Designing a nanobody against a rhodanese domain

The target was a eukaryotic rhodanese domain-containing protein, represented by a sequence that may cover just one domain. The site combined a helix bearing charged and small side chains with neighbouring strands and loops.

Target sequence: MPPESKISAHLHSVRETIVRLDPKDAHRATQSSSSTFLIDTRPASFREKEGFIPGALIIERNVLEWRLDPTSPDSIDEARRSHFTPIVFCNEGYASTLAVQSLNSLGVKTATDLKGGFRGWKAAGLLVTISDQPKP

Starting nanobody: QVQLQESGGGLVQSGGSLRLSCAASRNIISILNMGWYRQAPGNQRELVASIYIDGPTDYVDSVKGRFTISRDIAENTVYLQMNSLNPEDTAVYYCKGLRYTRDGIKAYWGKGTQVTVSS

This is the structural model for those sequences.
Amino acid sequence: MPPESKISAHLHSVRETIVRLDPKDAHRATQSSSSTFLIDTRPASFREKEGFIPGALIIERNVLEWRLDPTSPDSIDEARRSHFTPIVFCNEGYASTLAVQSLNSLGVKTATDLKGGFRGWKAAGLLVTISDQPKP
Amino acid sequence: QVQLQESGGGLVQSGGSLRLSCAASRNIISILNMGWYRQAPGNQRELVASIYIDGPTDYVDSVKGRFTISRDIAENTVYLQMNSLNPEDTAVYYCKGLRYTRDGIKAYWGKGTQVTVSS
Repeated sequence: MPPESKISAHLHSVRETIVRLDPKDAHRATQSSSSTFLIDTRPASFREKEGFIPGALIIERNVLEWRLDPTSPDSIDEARRSHFTPIVFCNEGYASTLAVQSLNSLGVKTATDLKGGFRGWKAAGLLVTISDQPKP
Repeated sequence: QVQLQESGGGLVQSGGSLRLSCAASRNIISILNMGWYRQAPGNQRELVASIYIDGPTDYVDSVKGRFTISRDIAENTVYLQMNSLNPEDTAVYYCKGLRYTRDGIKAYWGKGTQVTVSS
């Protein structure tokens, strides 16, 4: 096994402190509560090339904290709901781990990430779609 | 807080069977999505089987037909019946519970139990 980079060690450490959901658990979580949302943080090019998860909210990584912090004037309406529970994902589940850490530090303690990201979701056989106009 | 404790691991010959148990410290099995995970040396922890609050079960392909997850709500325990074991099943087995609450999703992990399958 090659020597572990600092970023890999950091990801392992963060993952011990956050909740990560396997794809089928994440899917069931969205079915269990209207305040639980998958959050697609990927650039639009990834959705165009590989598809997207129907019903996921699209909030790219660069603006994520501003959109999900309910005290921000730029926050989305869903983030202001009681019991808002974001499940954030990237393509393979690396950047989303850091995003959850960042959201937790802002008091969004309900944030979780999707283990394996979009590709893990698709590999689990869960519904994906390819369209010209995914819901933002 | 919820504590999960696995038991039933041990050494078994190839082709043999073991039954793992996961007991919860509170009467909460009926409100948890439960799963068994395993971790072999040098590998990441991987999902093996799940049983959901509403009863459905799911398995990874490598164990389908050999492993059965079940629960006894009255005994507050989840089980993994492992048949036709082979050396590749050797790992530390962990149970995990997920609770969906109004304040988020909480995960509970057991401490793990060792399963060793000799050839």

Residues are numbered sequentially along each chain, not by an antibody scheme. Every structure here was predicted, and each binding outcome was computed from the modelled interface rather than measured.

At the start, the nanobody's CDR2 faced Lys24 and Arg28 on the target helix, while CDR3 stretched from that helix to the target's Val19, Leu21, His83 and Thr85. Each round made swaps in the best design so far, called the parent.

Round 1. L32F/Y100F changed CDR1 and CDR3. The binder's Leu32 had no lasting target contact, while its Tyr100 lay against the target's Ala29 and Ser32 and hydrogen-bonded to the backbone of Asp25. Predicted binding was improved, and this became the parent. Phe32 reached Ala29, and Phe100 gave up the hydrogen bond but covered Ala29, Ser32 and Ser33. The binder's Tyr52 also gained a hydrogen bond to Asp25, though a few contacts elsewhere were lost. Small target side chains may leave room for flat, nonpolar rings to settle against the helix, but neither swap can take the credit alone.

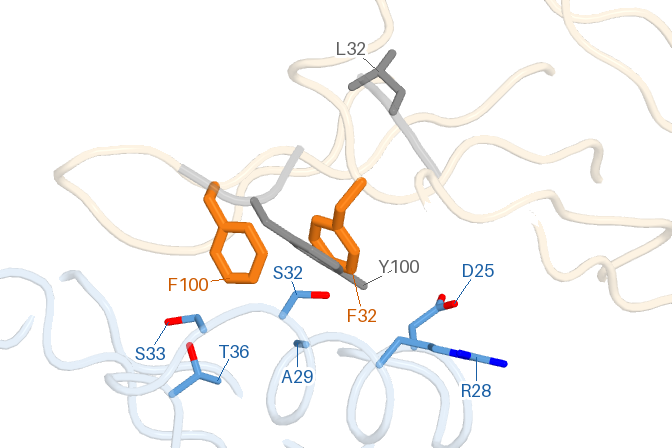
L32F/Y100F near target Asp25, Ala29, Ser32 and Ser33, with old side chains in gray, new ones in orange and target residues in blue. Here and below, any dashes link polar atoms that lie close in one sampled model; the text follows the consensus of the predictions, so the two can differ.

Round 2. Y52D/R102S replaced CDR2's Tyr52, which rested on the target's Asp25 and Arg28 and hydrogen-bonded to Asp25, and CDR3's Arg102, which grazed His83 and Thr110. The pair was predicted to impair binding and was dropped. Asp52 hardly reached Arg28, Ser102 only brushed Thr110, and the binder's Asp54 lost its salt bridge to Arg28. Losing the ring's broad surface and placing an acid near Asp25 were plausible costs.

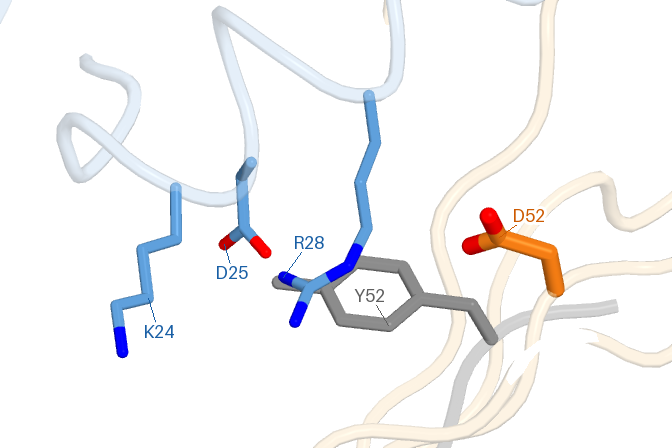
Y52D beside target Lys24, Asp25 and Arg28.

Round 3. F100W/G104I enlarged two CDR3 residues: Phe100, which covered the target's Ala29, Ser32 and Ser33, and Gly104, which skimmed Thr85 and Thr110. Predicted binding was sharply reduced, so the parent stayed. The complex could not be modelled with confidence, leaving no contacts to interpret. Tryptophan might have been too bulky, or the loop might have needed glycine's flexibility.

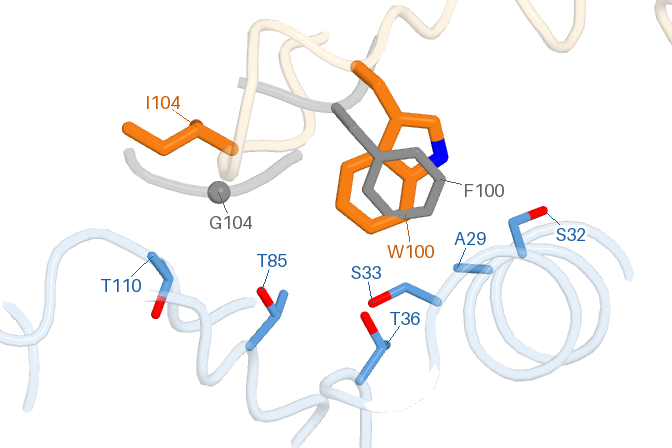
F100W/G104I with target Ala29, Ser32, Ser33, Thr85 and Thr110.

Round 4. N33M/I53D altered Asn33 in CDR1, which only grazed the target's Asp25, and Ile53 in CDR2, which had no consistent contact. The combination was predicted to be strongly advantageous, and both swaps were carried forward. Met33 still only grazed Asp25 and Asp53 made no lasting contact, although the binder's Phe32 now also leaned on Arg28. These contacts did little to explain so large a gain. Better seating of the loops, or a longer-range attraction between Asp53 and Arg28, might have contributed.

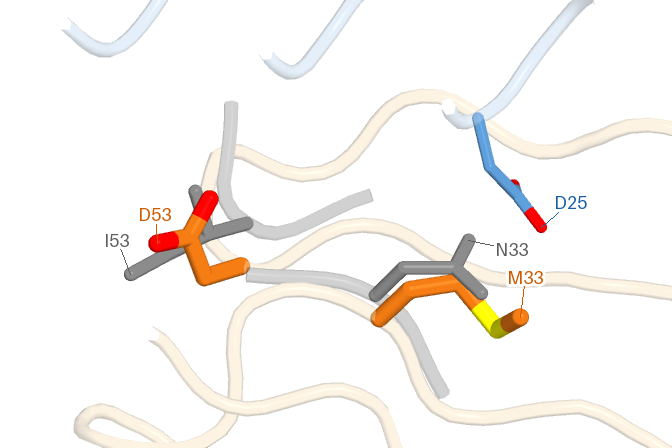
N33M/I53D with target Asp25.

Round 5. F32W/G104H put larger side chains in place of the binder's Phe32, which lay on the target's Arg28 and Ala29, and Gly104, at the edge of Thr85 and Thr110. This was predicted to impair binding severely and was discarded. Trp32 extended to Asp25 and His104 met Lys109, but the binder's Phe100 left Ser32 and Ser33, and its Ile105 left Leu21. The binder's Lys64 also came close to the like-charged Lys24. The added bulk seemed to gain local contacts at the cost of displacing CDR3.

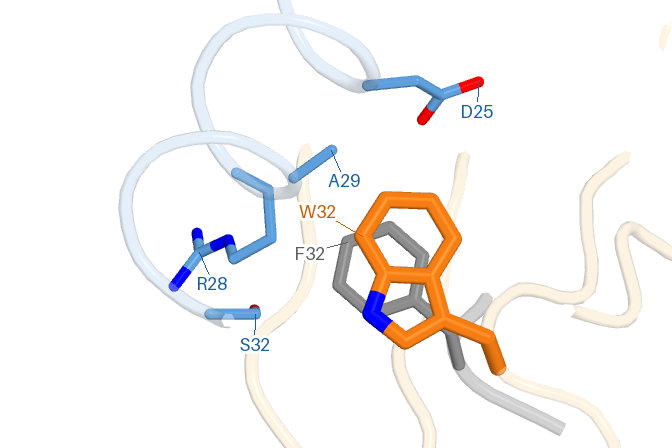
F32W beside target Asp25, Arg28, Ala29 and Ser32.

Round 6. In F32V/I105L, the outgoing residues were Phe32, on the target's Arg28 and Ala29, and CDR3's Ile105, which spanned the strand residues Leu21 and Thr85. Predicted binding was greatly reduced, and the parent was retained. Val32 kept only Arg28, Leu105 kept only Leu21, and the binder's Phe100 slipped off Ser32. New salt bridges, from the binder's Asp53 to Arg28 and its Lys96 to Asp25, did not compensate. Valine was probably too short, and leucine's different branching may have fitted the strands less well.

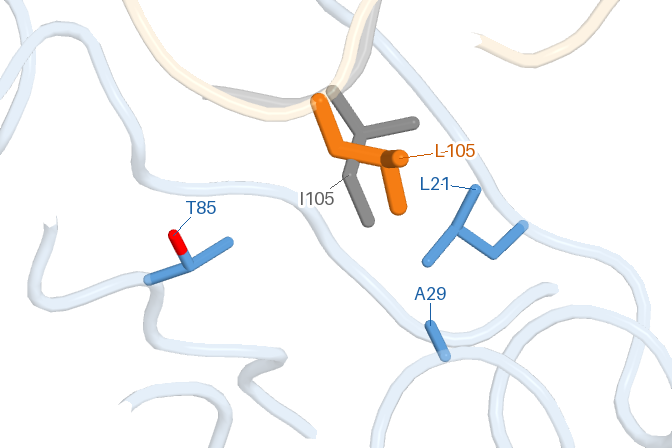
I105L with target Leu21, Ala29 and Thr85.

Round 7. F100Y/R102T restored the hydroxyl to the ring covering the target's Ala29, Ser32 and Ser33, and shortened Arg102, which was in marginal contact with His83 and Thr110. The swaps were predicted to be damaging and were not kept. Tyr100 hydrogen-bonded to Thr36 and the backbone of Ala29, but of the earlier packing only that on Ser33 remained. Thr102 stayed peripheral. Satisfying the hydroxyl may have drawn the ring away from a better position.

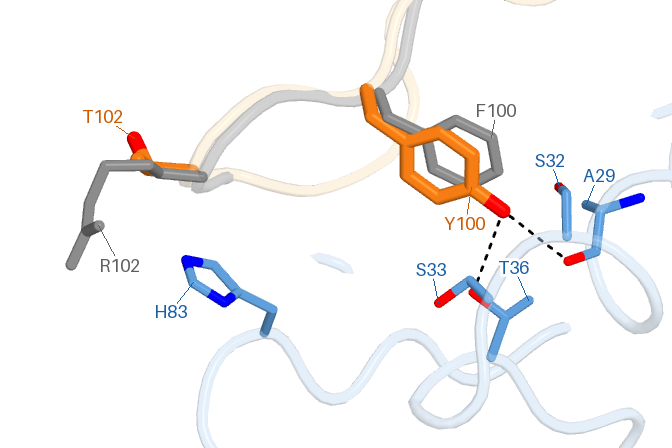
F100Y/R102T with target Ala29, Ser32, Ser33, Thr36 and His83.

Round 8. F100L/G104T exchanged the same ring over Ala29, Ser32 and Ser33 for an aliphatic side chain, and added a branched one at Gly104, near the target's Thr85 and Thr110. Predicted binding was much reduced, and the parent stood. Leu100 reached only Ala29, Thr104 brushed Thr110, and the binder's Ile105 moved from Leu21 to Thr112. Hydrophobicity alone seemed insufficient at position 100. Ile105 had also left Leu21 in round 5, suggesting that replacing Gly104 disturbed this stretch of CDR3.

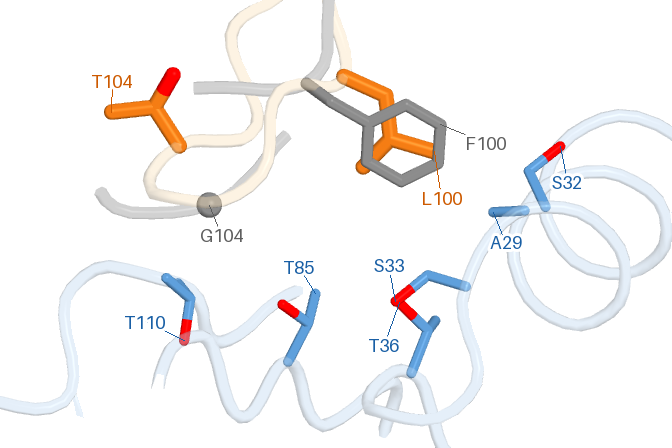
F100L/G104T with target Ala29, Ser32, Ser33, Thr85 and Thr110.

Round 9. M33N/Y52P reverted Met33, which lightly touched the target's Asp25, and replaced Tyr52, which packed against Asp25 and Arg28 and hydrogen-bonded to the former. The result was predicted to be highly damaging and was set aside. Asn33 hydrogen-bonded to Asp25 and touched Arg28, but Pro52 met only Arg28, and the binder's Asp54 lost its salt bridge. Proline lacked the ring's reach and may have distorted CDR2, although the reversion could also have undone some of round 4's gain.

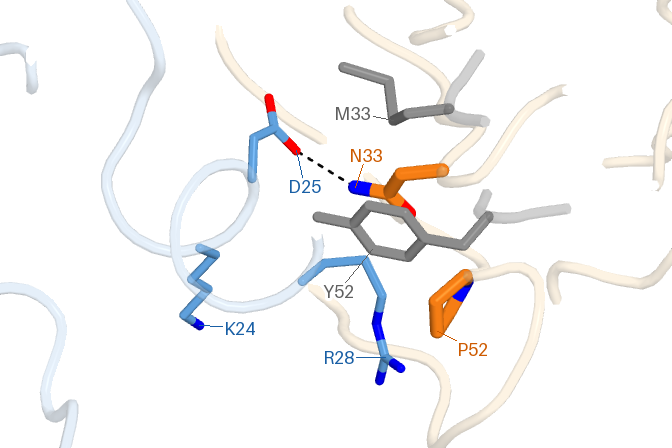
M33N/Y52P beside target Lys24, Asp25 and Arg28.

Round 10. I31F/D54N changed CDR1's Ile31, which had no regular target contact, and CDR2's Asp54, which formed a salt bridge with the target's Arg28. This pair was predicted to improve binding and became the new parent. Phe31 made no regular contact either. Asn54 packed against Arg28, the neighbouring Asp53 took over the salt bridge, and Tyr52 extended to the target's Lys24. A single acid beside a neutral amide may have suited the arginine better than adjacent acids, though an indirect effect of Phe31 could not be excluded.

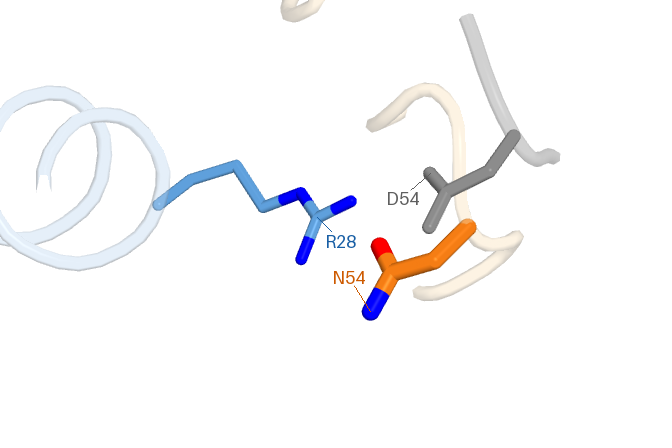
D54N beside target Arg28.

Round 11. Y52F/R102E removed the hydroxyl from Tyr52, which now lay across the target's Lys24, Asp25 and Arg28 and hydrogen-bonded to Asp25. It also reversed the charge of Arg102, at the fringe of His83. Predicted binding was essentially unchanged, so the parent remained. Phe52 preserved the packing without the hydrogen bond, and Glu102 merely grazed His83 and Thr110. Unless the effects cancelled, the ring mattered more than its hydroxyl, and the charge at position 102 mattered little.

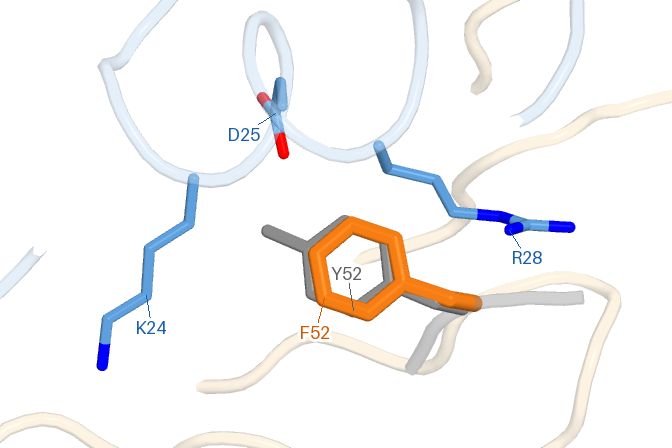
Y52F beside target Lys24, Asp25 and Arg28.

Round 12. Y52N/D53F replaced the CDR2 ring spanning the target's Lys24, Asp25 and Arg28, along with the acid paired with Arg28. The swaps were predicted to impair binding heavily and were rejected. Asn52 touched and hydrogen-bonded to Arg28 alone, while Phe53 only skimmed the target's Ser32. The binder's Asn54 also left Arg28. Moving the aromatic ring one position along apparently replaced neither the lost packing nor the salt bridge.

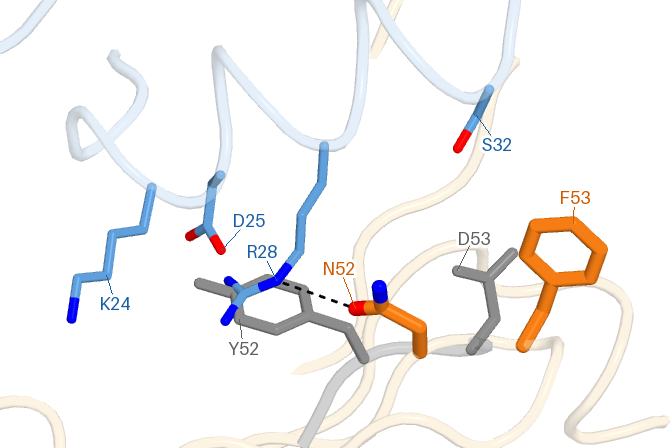
Y52N/D53F with target Lys24, Asp25, Arg28 and Ser32.

Round 13. F32N/Y52L removed the binder's rings at Phe32, on the target's Arg28 and Ala29, and at Tyr52, on Lys24, Asp25 and Arg28. Predicted binding was reduced, and neither swap was kept. Asn32 had no stable contact and Leu52 retained only Arg28. The binder's Phe100 shifted from Ser33 toward Arg28, and its Arg102 engaged His83. The smaller side chains probably left too much of the helix uncovered.

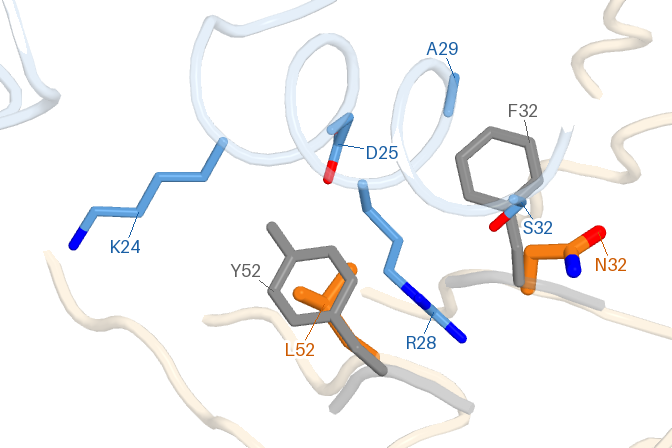
F32N/Y52L with target Lys24, Asp25, Arg28, Ala29 and Ser32.

Round 14. F31N/F100Y added polarity at Phe31, which had no persistent target contact, and at Phe100, over the target's Ala29, Ser32 and Ser33. This was predicted to be very damaging, leaving the parent in place. Tyr100 hydrogen-bonded to Ser32 but lost Ser33. Asn31 made no lasting contact, yet the adjacent Phe32 came off both Arg28 and Ala29, and the binder's Tyr52 lost its hydrogen bond to Asp25. Position 31 may have helped to shape CDR1, though tyrosine at 100 had also been part of a loss in round 7.

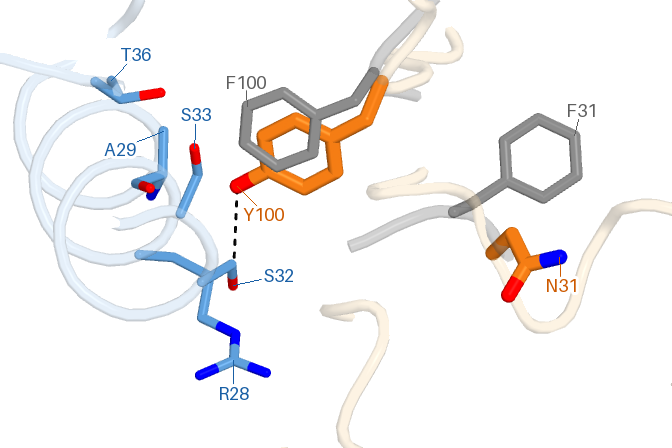
F31N/F100Y with target Arg28, Ala29, Ser32 and Ser33.

Round 15. Y52S/F100E substituted polar side chains for Tyr52, on the target's Lys24, Asp25 and Arg28, and Phe100, on Ala29, Ser32 and Ser33. Predicted binding was steeply reduced, and the variant was dropped. Ser52 touched only Arg28, while Glu100 traded its packing for a hydrogen bond to Thr36. Stripping aromatic cover from both ends of this helical stretch was the likely cause.

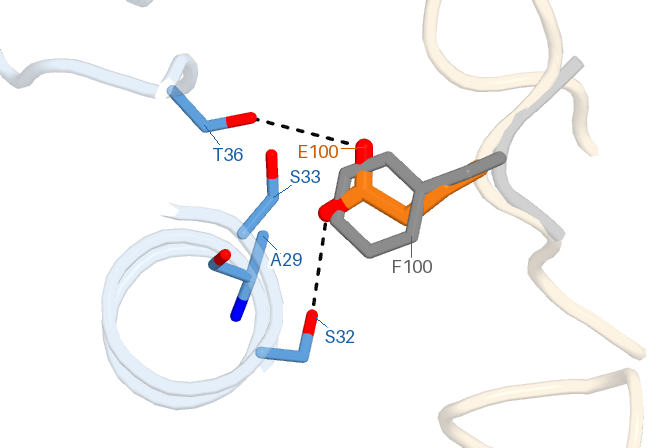
F100E with target Ala29, Ser32, Ser33 and Thr36.

The best design was the one from round 10, carrying I31F/L32F/N33M/I53D/D54N/Y100F. Its interface was modelled with confidence, and its predicted binding was greatly improved over the start.

Final nanobody: QVQLQESGGGLVQSGGSLRLSCAASRNIISFFMMGWYRQAPGNQRELVASIYDNGPTDYVDSVKGRFTISRDIAENTVYLQMNSLNPEDTAVYYCKGLRFTRDGIKAYWGKGTQVTVSS

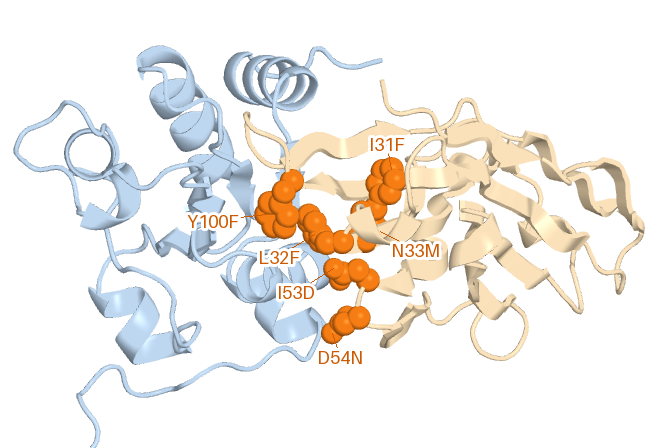
The whole final complex, with the target in pale blue, the binder in pale orange and side chains that differ from the start as orange spheres.

For this target, the predictions favored aromatic cover along the helix: binder Tyr or Phe at 52 across Lys24, Asp25 and Arg28, Phe at 32 on Arg28 and Ala29, and Phe at 100 over Ala29, Ser32 and Ser33. They also favored Asp53 and Asn54 around the target's Arg28, Met33 beside its Asp25, and Ile105 across its Leu21 and Thr85. Three binder positions were never varied but stayed in the interface: Asp58 paired with Lys24, Tyr37 hydrogen-bonded to Asp22, and Leu98 rested on Leu21 and Asp25.

The predictions argued against non-aromatic residues at 52, larger or smaller replacements for Phe32 and Phe100, a hydroxyl or charge at 100, and replacing Gly104. Phe31 seemed worth keeping despite its lack of contacts, while position 102 looked more permissive. Because swaps came in pairs, these single-position preferences remain inferences, but new hydrogen bonds repeatedly failed to make up for lost packing in the models.